Edits to a minibinder against a DOMON domain-containing protein

The target is a DOMON domain-containing protein from Portibacter lacus, possibly a single domain of the full chain.

Target sequence: MTILNTGVSYNNIISKNGMTVEWIFLDEKNIKFKVTSPEKGWVAIGLNTENELVGSNLIMAAVSDKQNLISDRYIVDFGDHQSVVSLGAESQVELISAVEGKKGTVVEFILKTKTLDEYHFNIARKQKFYLVMAYSREDDFSHHSAMRTSVEIIF

The starting design, a 67-residue helical minibinder, has the sequence: MSEEDRKLLKFVIKLGFLGPPTPEYYAKLMEIFRLLVAASREAGRPLTEDEADALFNEYFERVVDGR

The site combines strands and loops. On one side the target presents the hydrophobic Leu53, Leu58, Ile75 and Phe78, which meet the binder's first two helices and the loop between them. On the other, target Arg137 and the stretch from His144 to Ser150, including Arg148, lie mainly against helix 3.

All structures and effects on binding described here are computational predictions, not measurements. Each candidate is made from, and compared with, the best design so far, called the reference.

1. Phe17→Glu and Asp53→Phe together are predicted to make the binder stick to the target far less tightly. In the reference, Phe17 of helix 1 rests against target Leu53, Ile75 and Phe78, while Asp53 of helix 3 forms a salt bridge with target Lys16 and hydrogen bonds with Asn17 and Thr149. The candidate has no reliable placement on the target. Putting a charge among hydrophobic groups and a ring among polar partners could each be costly. Neither edit is kept.

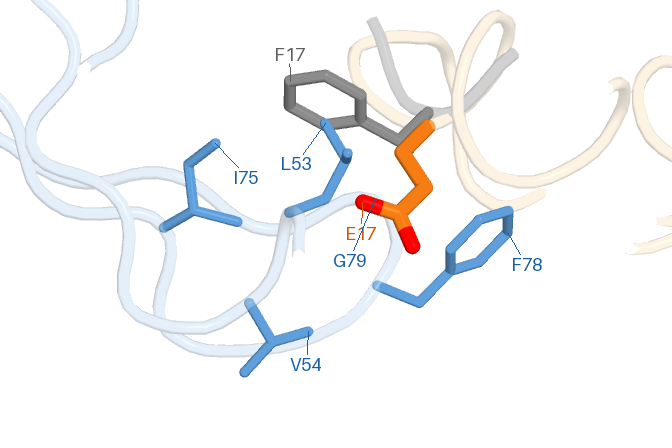
Phe17→Glu, laid onto the earlier design's pose near target Leu53, Ile75 and Phe78; in all close-ups the old side chain is gray, the new one orange and target residues blue. Only one of the repeated predictions is pictured each time, with dashes for its possible hydrogen bonds; the text counts only contacts that most of the models share.

2. With Pro20→Asp in place, the target is predicted to be engaged about as well as by the reference. This loop residue only grazes target His144 as proline and target Ser142 as aspartate, so its side chain probably contributes little in either form. The reference is unchanged.

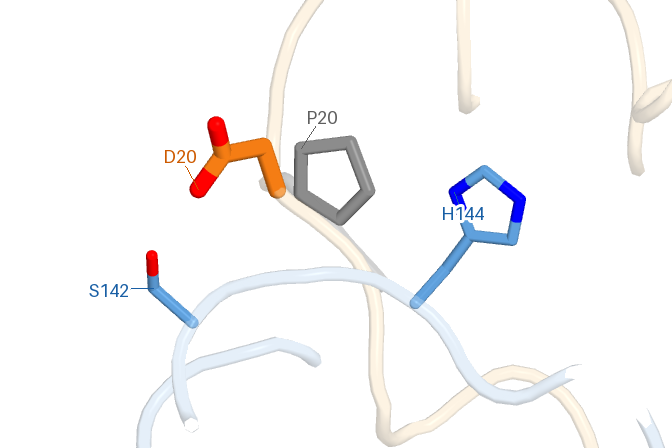
Pro20→Asp with target Ser142 and His144.

3. The candidate with Leu18→Tyr and Tyr26→Arg performs worse than the reference in the prediction. Leu18, in the loop, originally nestles against target Trp42 and Leu58 and makes a backbone hydrogen bond with Ser145; Tyr26 of helix 2 leans on target Phe78. The new binding mode is uncertain. Tyrosine may be too bulky at 18, or arginine a poor substitute for an aromatic contact, and both edits are dropped.

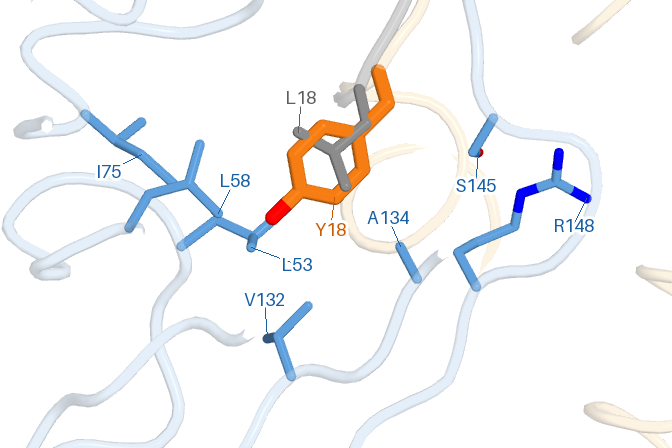
Leu18→Tyr with target residues including Leu53, Leu58, Ile75 and Ser145.

4. Versus the reference, the Phe60→Glu candidate is predicted to be the weaker binder. The Phe60 ring in helix 3 lies against target His144 and Arg148, and no dependable pose emerges without it. Although glutamate could in principle pair with arginine, this spot appears to prefer a flat ring to a complementary charge. Phe60 stays.

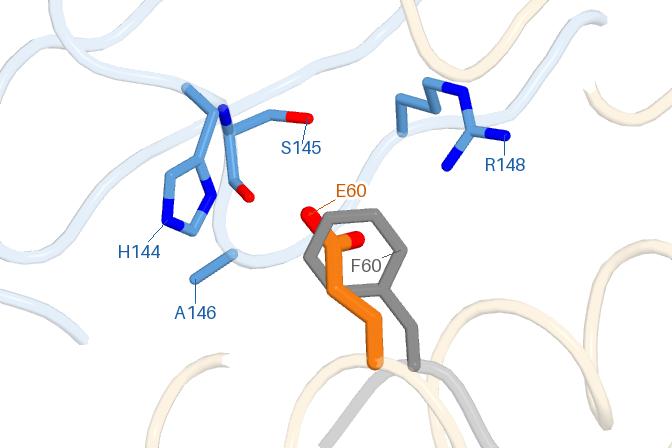
Phe60→Glu with target His144, Ser145, Ala146 and Arg148.

5. Leu18→Met with Pro21→Gly is expected to make the binder hold the target less tightly. Met18 retains the packing on target Trp42 and Leu58 and the backbone bond to Ser145, and residue 21 still only brushes target Gly79. The contacts therefore do not explain the decline. Both replacements are more flexible, which might loosen the loop, and neither is kept.

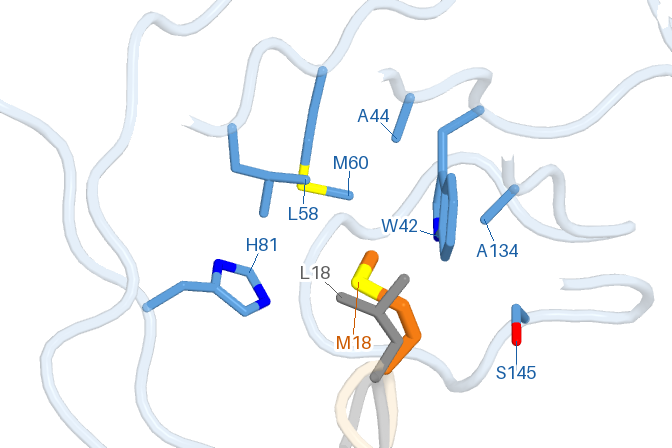
Leu18→Met with target residues including Trp42, Leu58 and Ser145.

6. With Leu15→Lys in place, the modelled engagement of the target is worse than for the reference. Leu15 of helix 1 sits against target Arg148 and Thr149, whereas the candidate cannot be positioned with confidence. Repulsion between the new positive charge and Arg148 is a plausible cause. The edit is discarded.

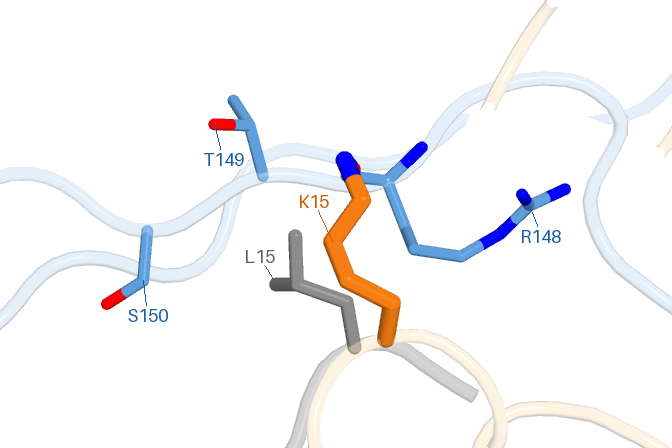
Leu15→Lys with target Arg148, Thr149 and Ser150.

7. The candidate carrying Leu18→Tyr and Pro20→Met is computed to perform worse than the reference. It replaces the leucine that meets target Trp42 and Leu58 and a proline that hardly reaches target His144, and its pose is unresolved. Because position 20 tolerates aspartate and Tyr18 also features in candidate 3, tyrosine is the likelier cause, though it is never tested alone. The reference stands.

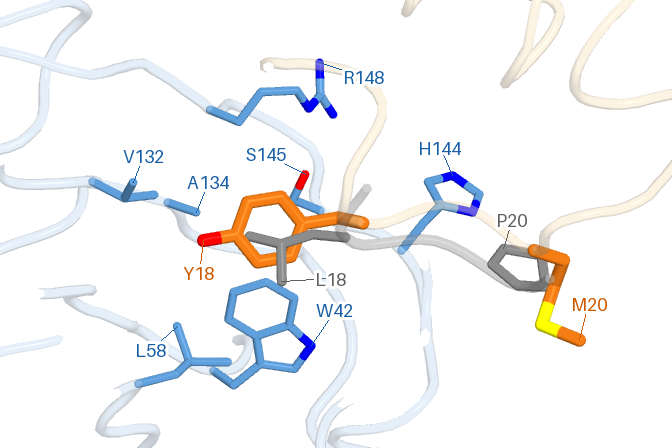
Leu18→Tyr and Pro20→Met with target residues including Trp42, Leu58, His144 and Ser145.

8. Versus the reference, the candidate with Phe56→Tyr and Phe60→Leu is probably the weaker binder, according to the prediction. Both helix 3 phenylalanines contact target Arg148, and Phe60 also covers target His144. No trustworthy complex is obtained after the edits. Losing the ring at 60 would fit candidate 4, but the added hydroxyl at 56 could also interfere. Neither edit is carried forward.

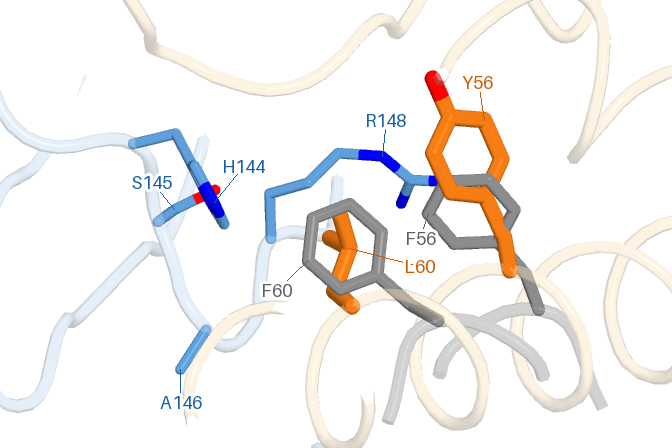
Phe60→Leu and Phe56→Tyr with target His144, Ser145, Ala146 and Arg148.

9. Leu15→Gln with Pro21→Ala is predicted to make the binder stick to the target more tightly. Gln15 trades packing on target Arg148 and Thr149 for a hydrogen bond to Arg148; unlike lysine, its neutral amide offers a polar partner without repulsion. Ala21 lies only lightly against target Phe78 and Gly79. Binder Phe17 gains contact with target Val54 and Asp77, and binder Lys14 exchanges hydrogen bonds to target Asn51 and Ser150 for a backbone bond to Arg148. Binder Asp53 loses its bond to target Thr149. The benefit cannot be assigned to either edit, and both enter the new reference.

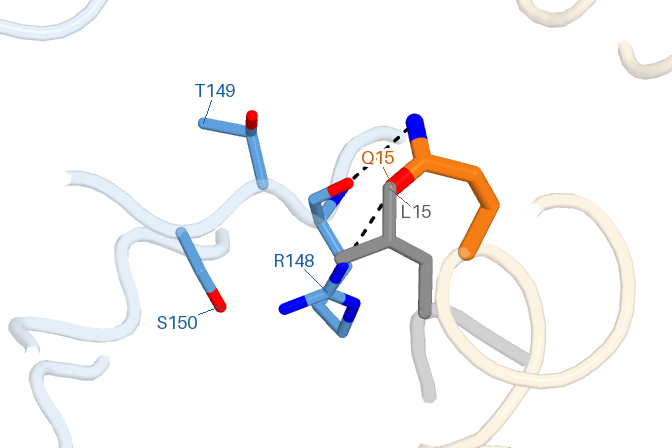
Leu15→Gln with target Arg148, Thr149 and Ser150.

10. With Tyr26→Phe and Phe60→His in place, the target is predicted to be engaged better than by the reference. Phe60 of the current reference packs on target His144, while His60 packs on both His144 and Arg148 and hydrogen bonds to the latter. Histidine plausibly suits the spot by combining a compact ring with polar atoms, although the edit is not isolated. Phe26 has no consistent target contact, whereas Tyr26 meets target Phe78. The binder regains hydrogen bonds from Lys14 to target Asn51 and from Asp53 to target Thr149, but Leu18 loses its contacts with target Trp42 and Ser145. This candidate becomes the reference.

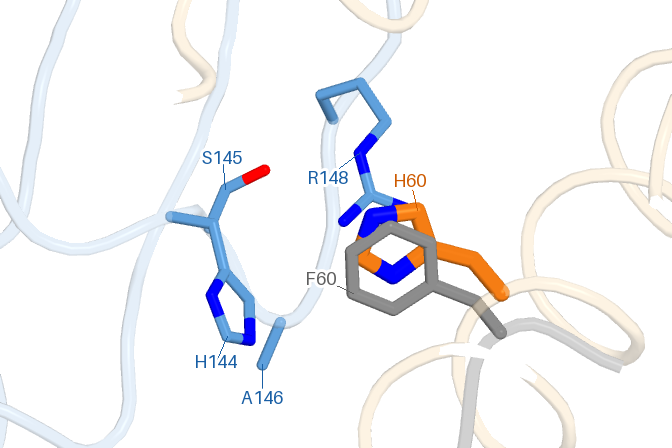
Phe60→His with target His144, Ser145, Ala146 and Arg148.

11. The candidate with Asp50→Pro and His60→Trp performs far worse than the reference in the prediction. Asp50 is at the edge of the interface near target Lys16, while His60 both packs and hydrogen bonds at target Arg148. The candidate finds no reliable pose. Tryptophan may be too large for the space beside target His144, and proline may disturb helix 3. Both edits are dropped.

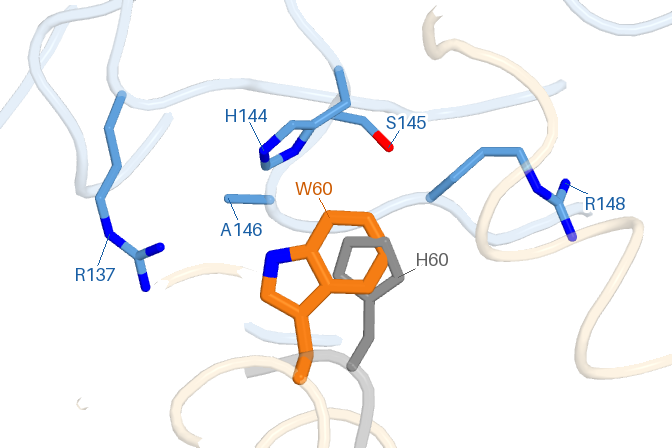
His60→Trp with target residues including Arg137, His144 and Arg148.

12. Versus the reference, the candidate with Ala21→Trp and His60→Glu is predicted to be much the weaker binder. Its placement is again uncertain. Glutamate removes the ring against target His144 and Arg148, as in candidate 4, and tryptophan may crowd target Phe78 and Gly79, which Ala21 only skims. The reference is retained.

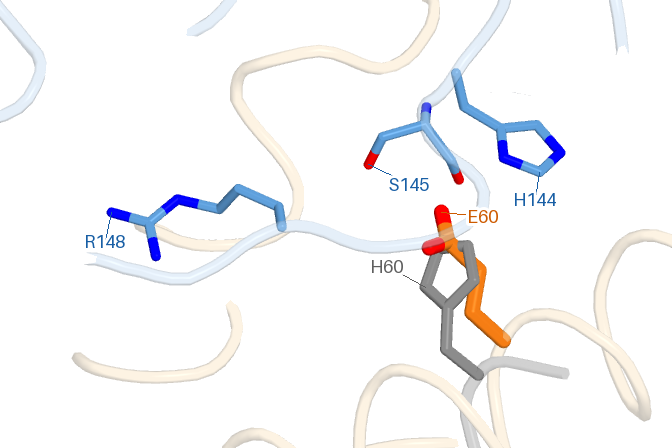
His60→Glu with target His144, Ser145 and Arg148.

13. Pro20→Ile with Asn57→Val is expected to make the binder stick far less tightly. Ile20 gains packing and a backbone hydrogen bond with target Ser142. In helix 3, however, Asn57 hydrogen bonds to both the backbone and side chain of target Arg148, and Val57 offers only packing on target Met147. Binder Phe17 also loses contact with target Leu53, Val54 and Ile75. Removing the amide at 57 is a likely cause, but a change in the loop cannot be excluded. Neither edit is kept.

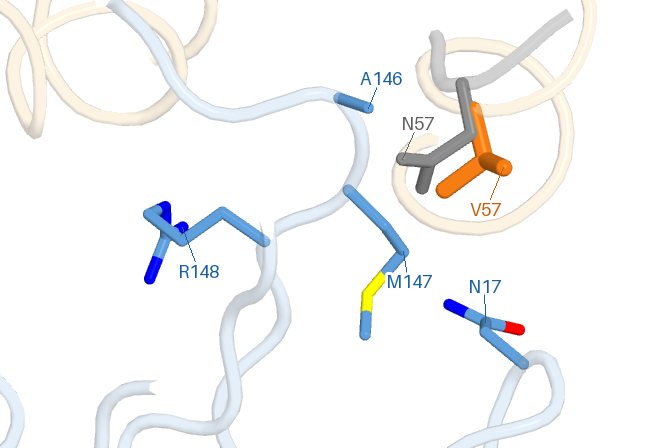
Asn57→Val with target Asn17, Ala146, Met147 and Arg148.

14. With Asp65→Gln in place, the modelled engagement of the target is far worse than for the reference. Asp65, at the end of helix 3, forms a salt bridge with target Arg137 and both hydrogen bonds to and packs on target His144. Gln65 instead bonds to the backbone of target His144 and Ser145. These neutral bonds apparently cannot replace the charge pair, so Asp65 stays.

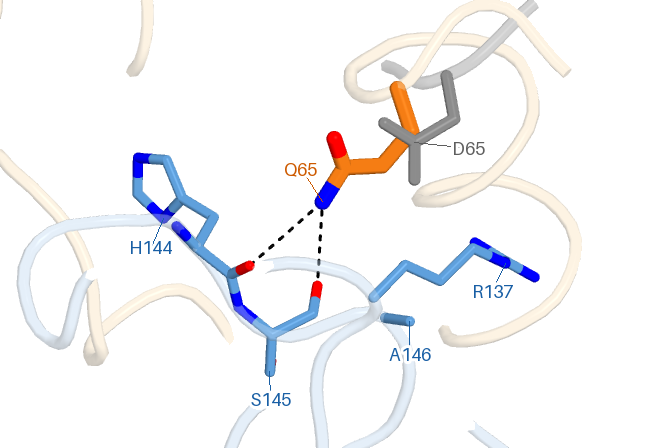
Asp65→Gln with target Arg137, His144, Ser145 and Ala146.

15. The Asp50→Ile candidate is computed to perform worse than the reference. Asp50 makes only marginal contact with target Lys16, and Ile50 makes no lasting target contact. Binder Gln15 also loses a hydrogen bond to the backbone of target Arg148. Such small changes explain the result only partly, though aspartate may attract the lysine at a distance or stabilize the start of helix 3. The edit is discarded.

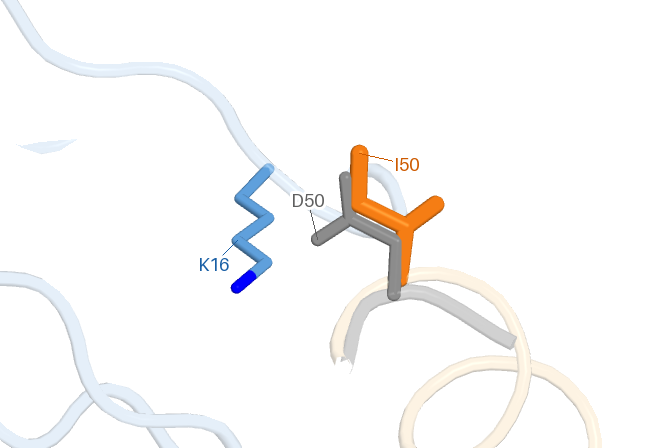
Asp50→Ile with target Lys16.

16. Versus the reference, the Phe17→Gln candidate is predicted to be the stronger binder. Gln17 gives up contact with target Ile75 and Asp77 but keeps the packing on Leu53, Val54 and Phe78 and a backbone hydrogen bond with Gly79. It adds hydrogen bonds to target Glu52 and the Val54 backbone, while binder Leu18 shifts from target Leu58 to Leu53. The patch thus seems to reward a side chain that both packs and donates hydrogen bonds. The glutamate of candidate 1 lacks that donor and could be repelled by target Glu52. Gln17 is kept.

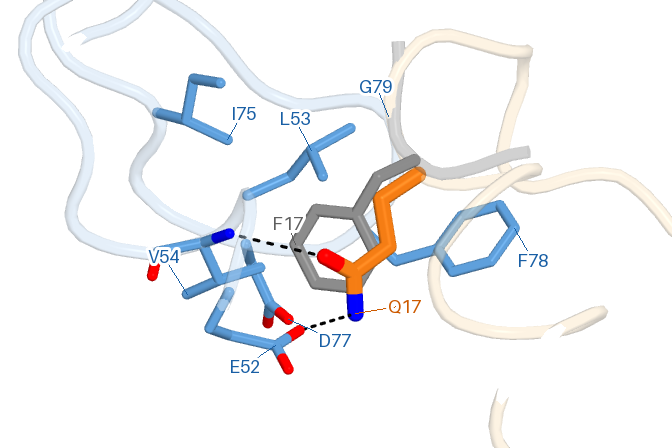
Phe17→Gln with target residues including Glu52, Leu53, Val54, Phe78 and Gly79.

Candidate 16 is the best design overall, carrying Leu15→Gln, Phe17→Gln, Pro21→Ala, Tyr26→Phe and Phe60→His. It is predicted to bind far better than the starting design, and its interface is modelled with confidence.

Final sequence: MSEEDRKLLKFVIKQGQLGPATPEYFAKLMEIFRLLVAASREAGRPLTEDEADALFNEYHERVVDGR

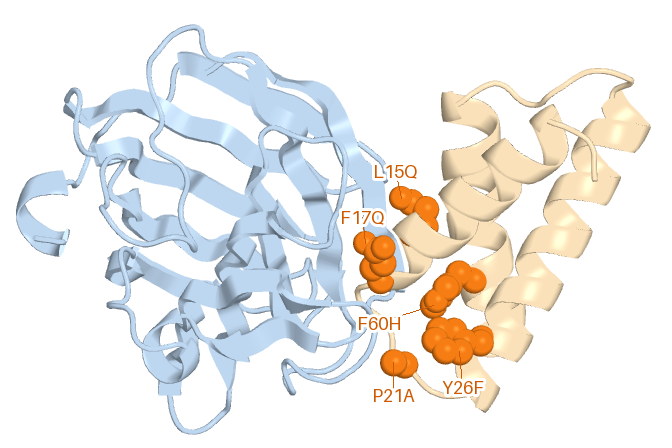
The final complex, with the target pale blue, the binder pale orange and side chains that differ from the start as orange spheres.

Around target Arg148, the predictions favor neutral polar groups and modest rings: binder Gln15, Phe56, Asn57 and His60. Helix 3 also supplies acidic partners, with Glu61 and Asp65 pairing with target Arg137, Asp50 pairing with target Lys16 in the final complex, and Asp53 hydrogen bonding to target Asn17 and Thr149. On the other side, the predictions favor an amide at binder position 17, beside target Glu52 and Val54. Binder Leu18 rests on target Leu53, and binder Ile13, Ala21, Tyr25, Phe26 and Leu29 surround target Phe78.

Single edits argue against lysine at 15, glutamate at 60 and replacing the aspartates at 50 and 65 with the neutral residues tried. Paired edits suggest, less firmly, avoiding bulky rings at 18, 21 and 60, glutamate at 17, and hydrophobic replacements at 53 and 57.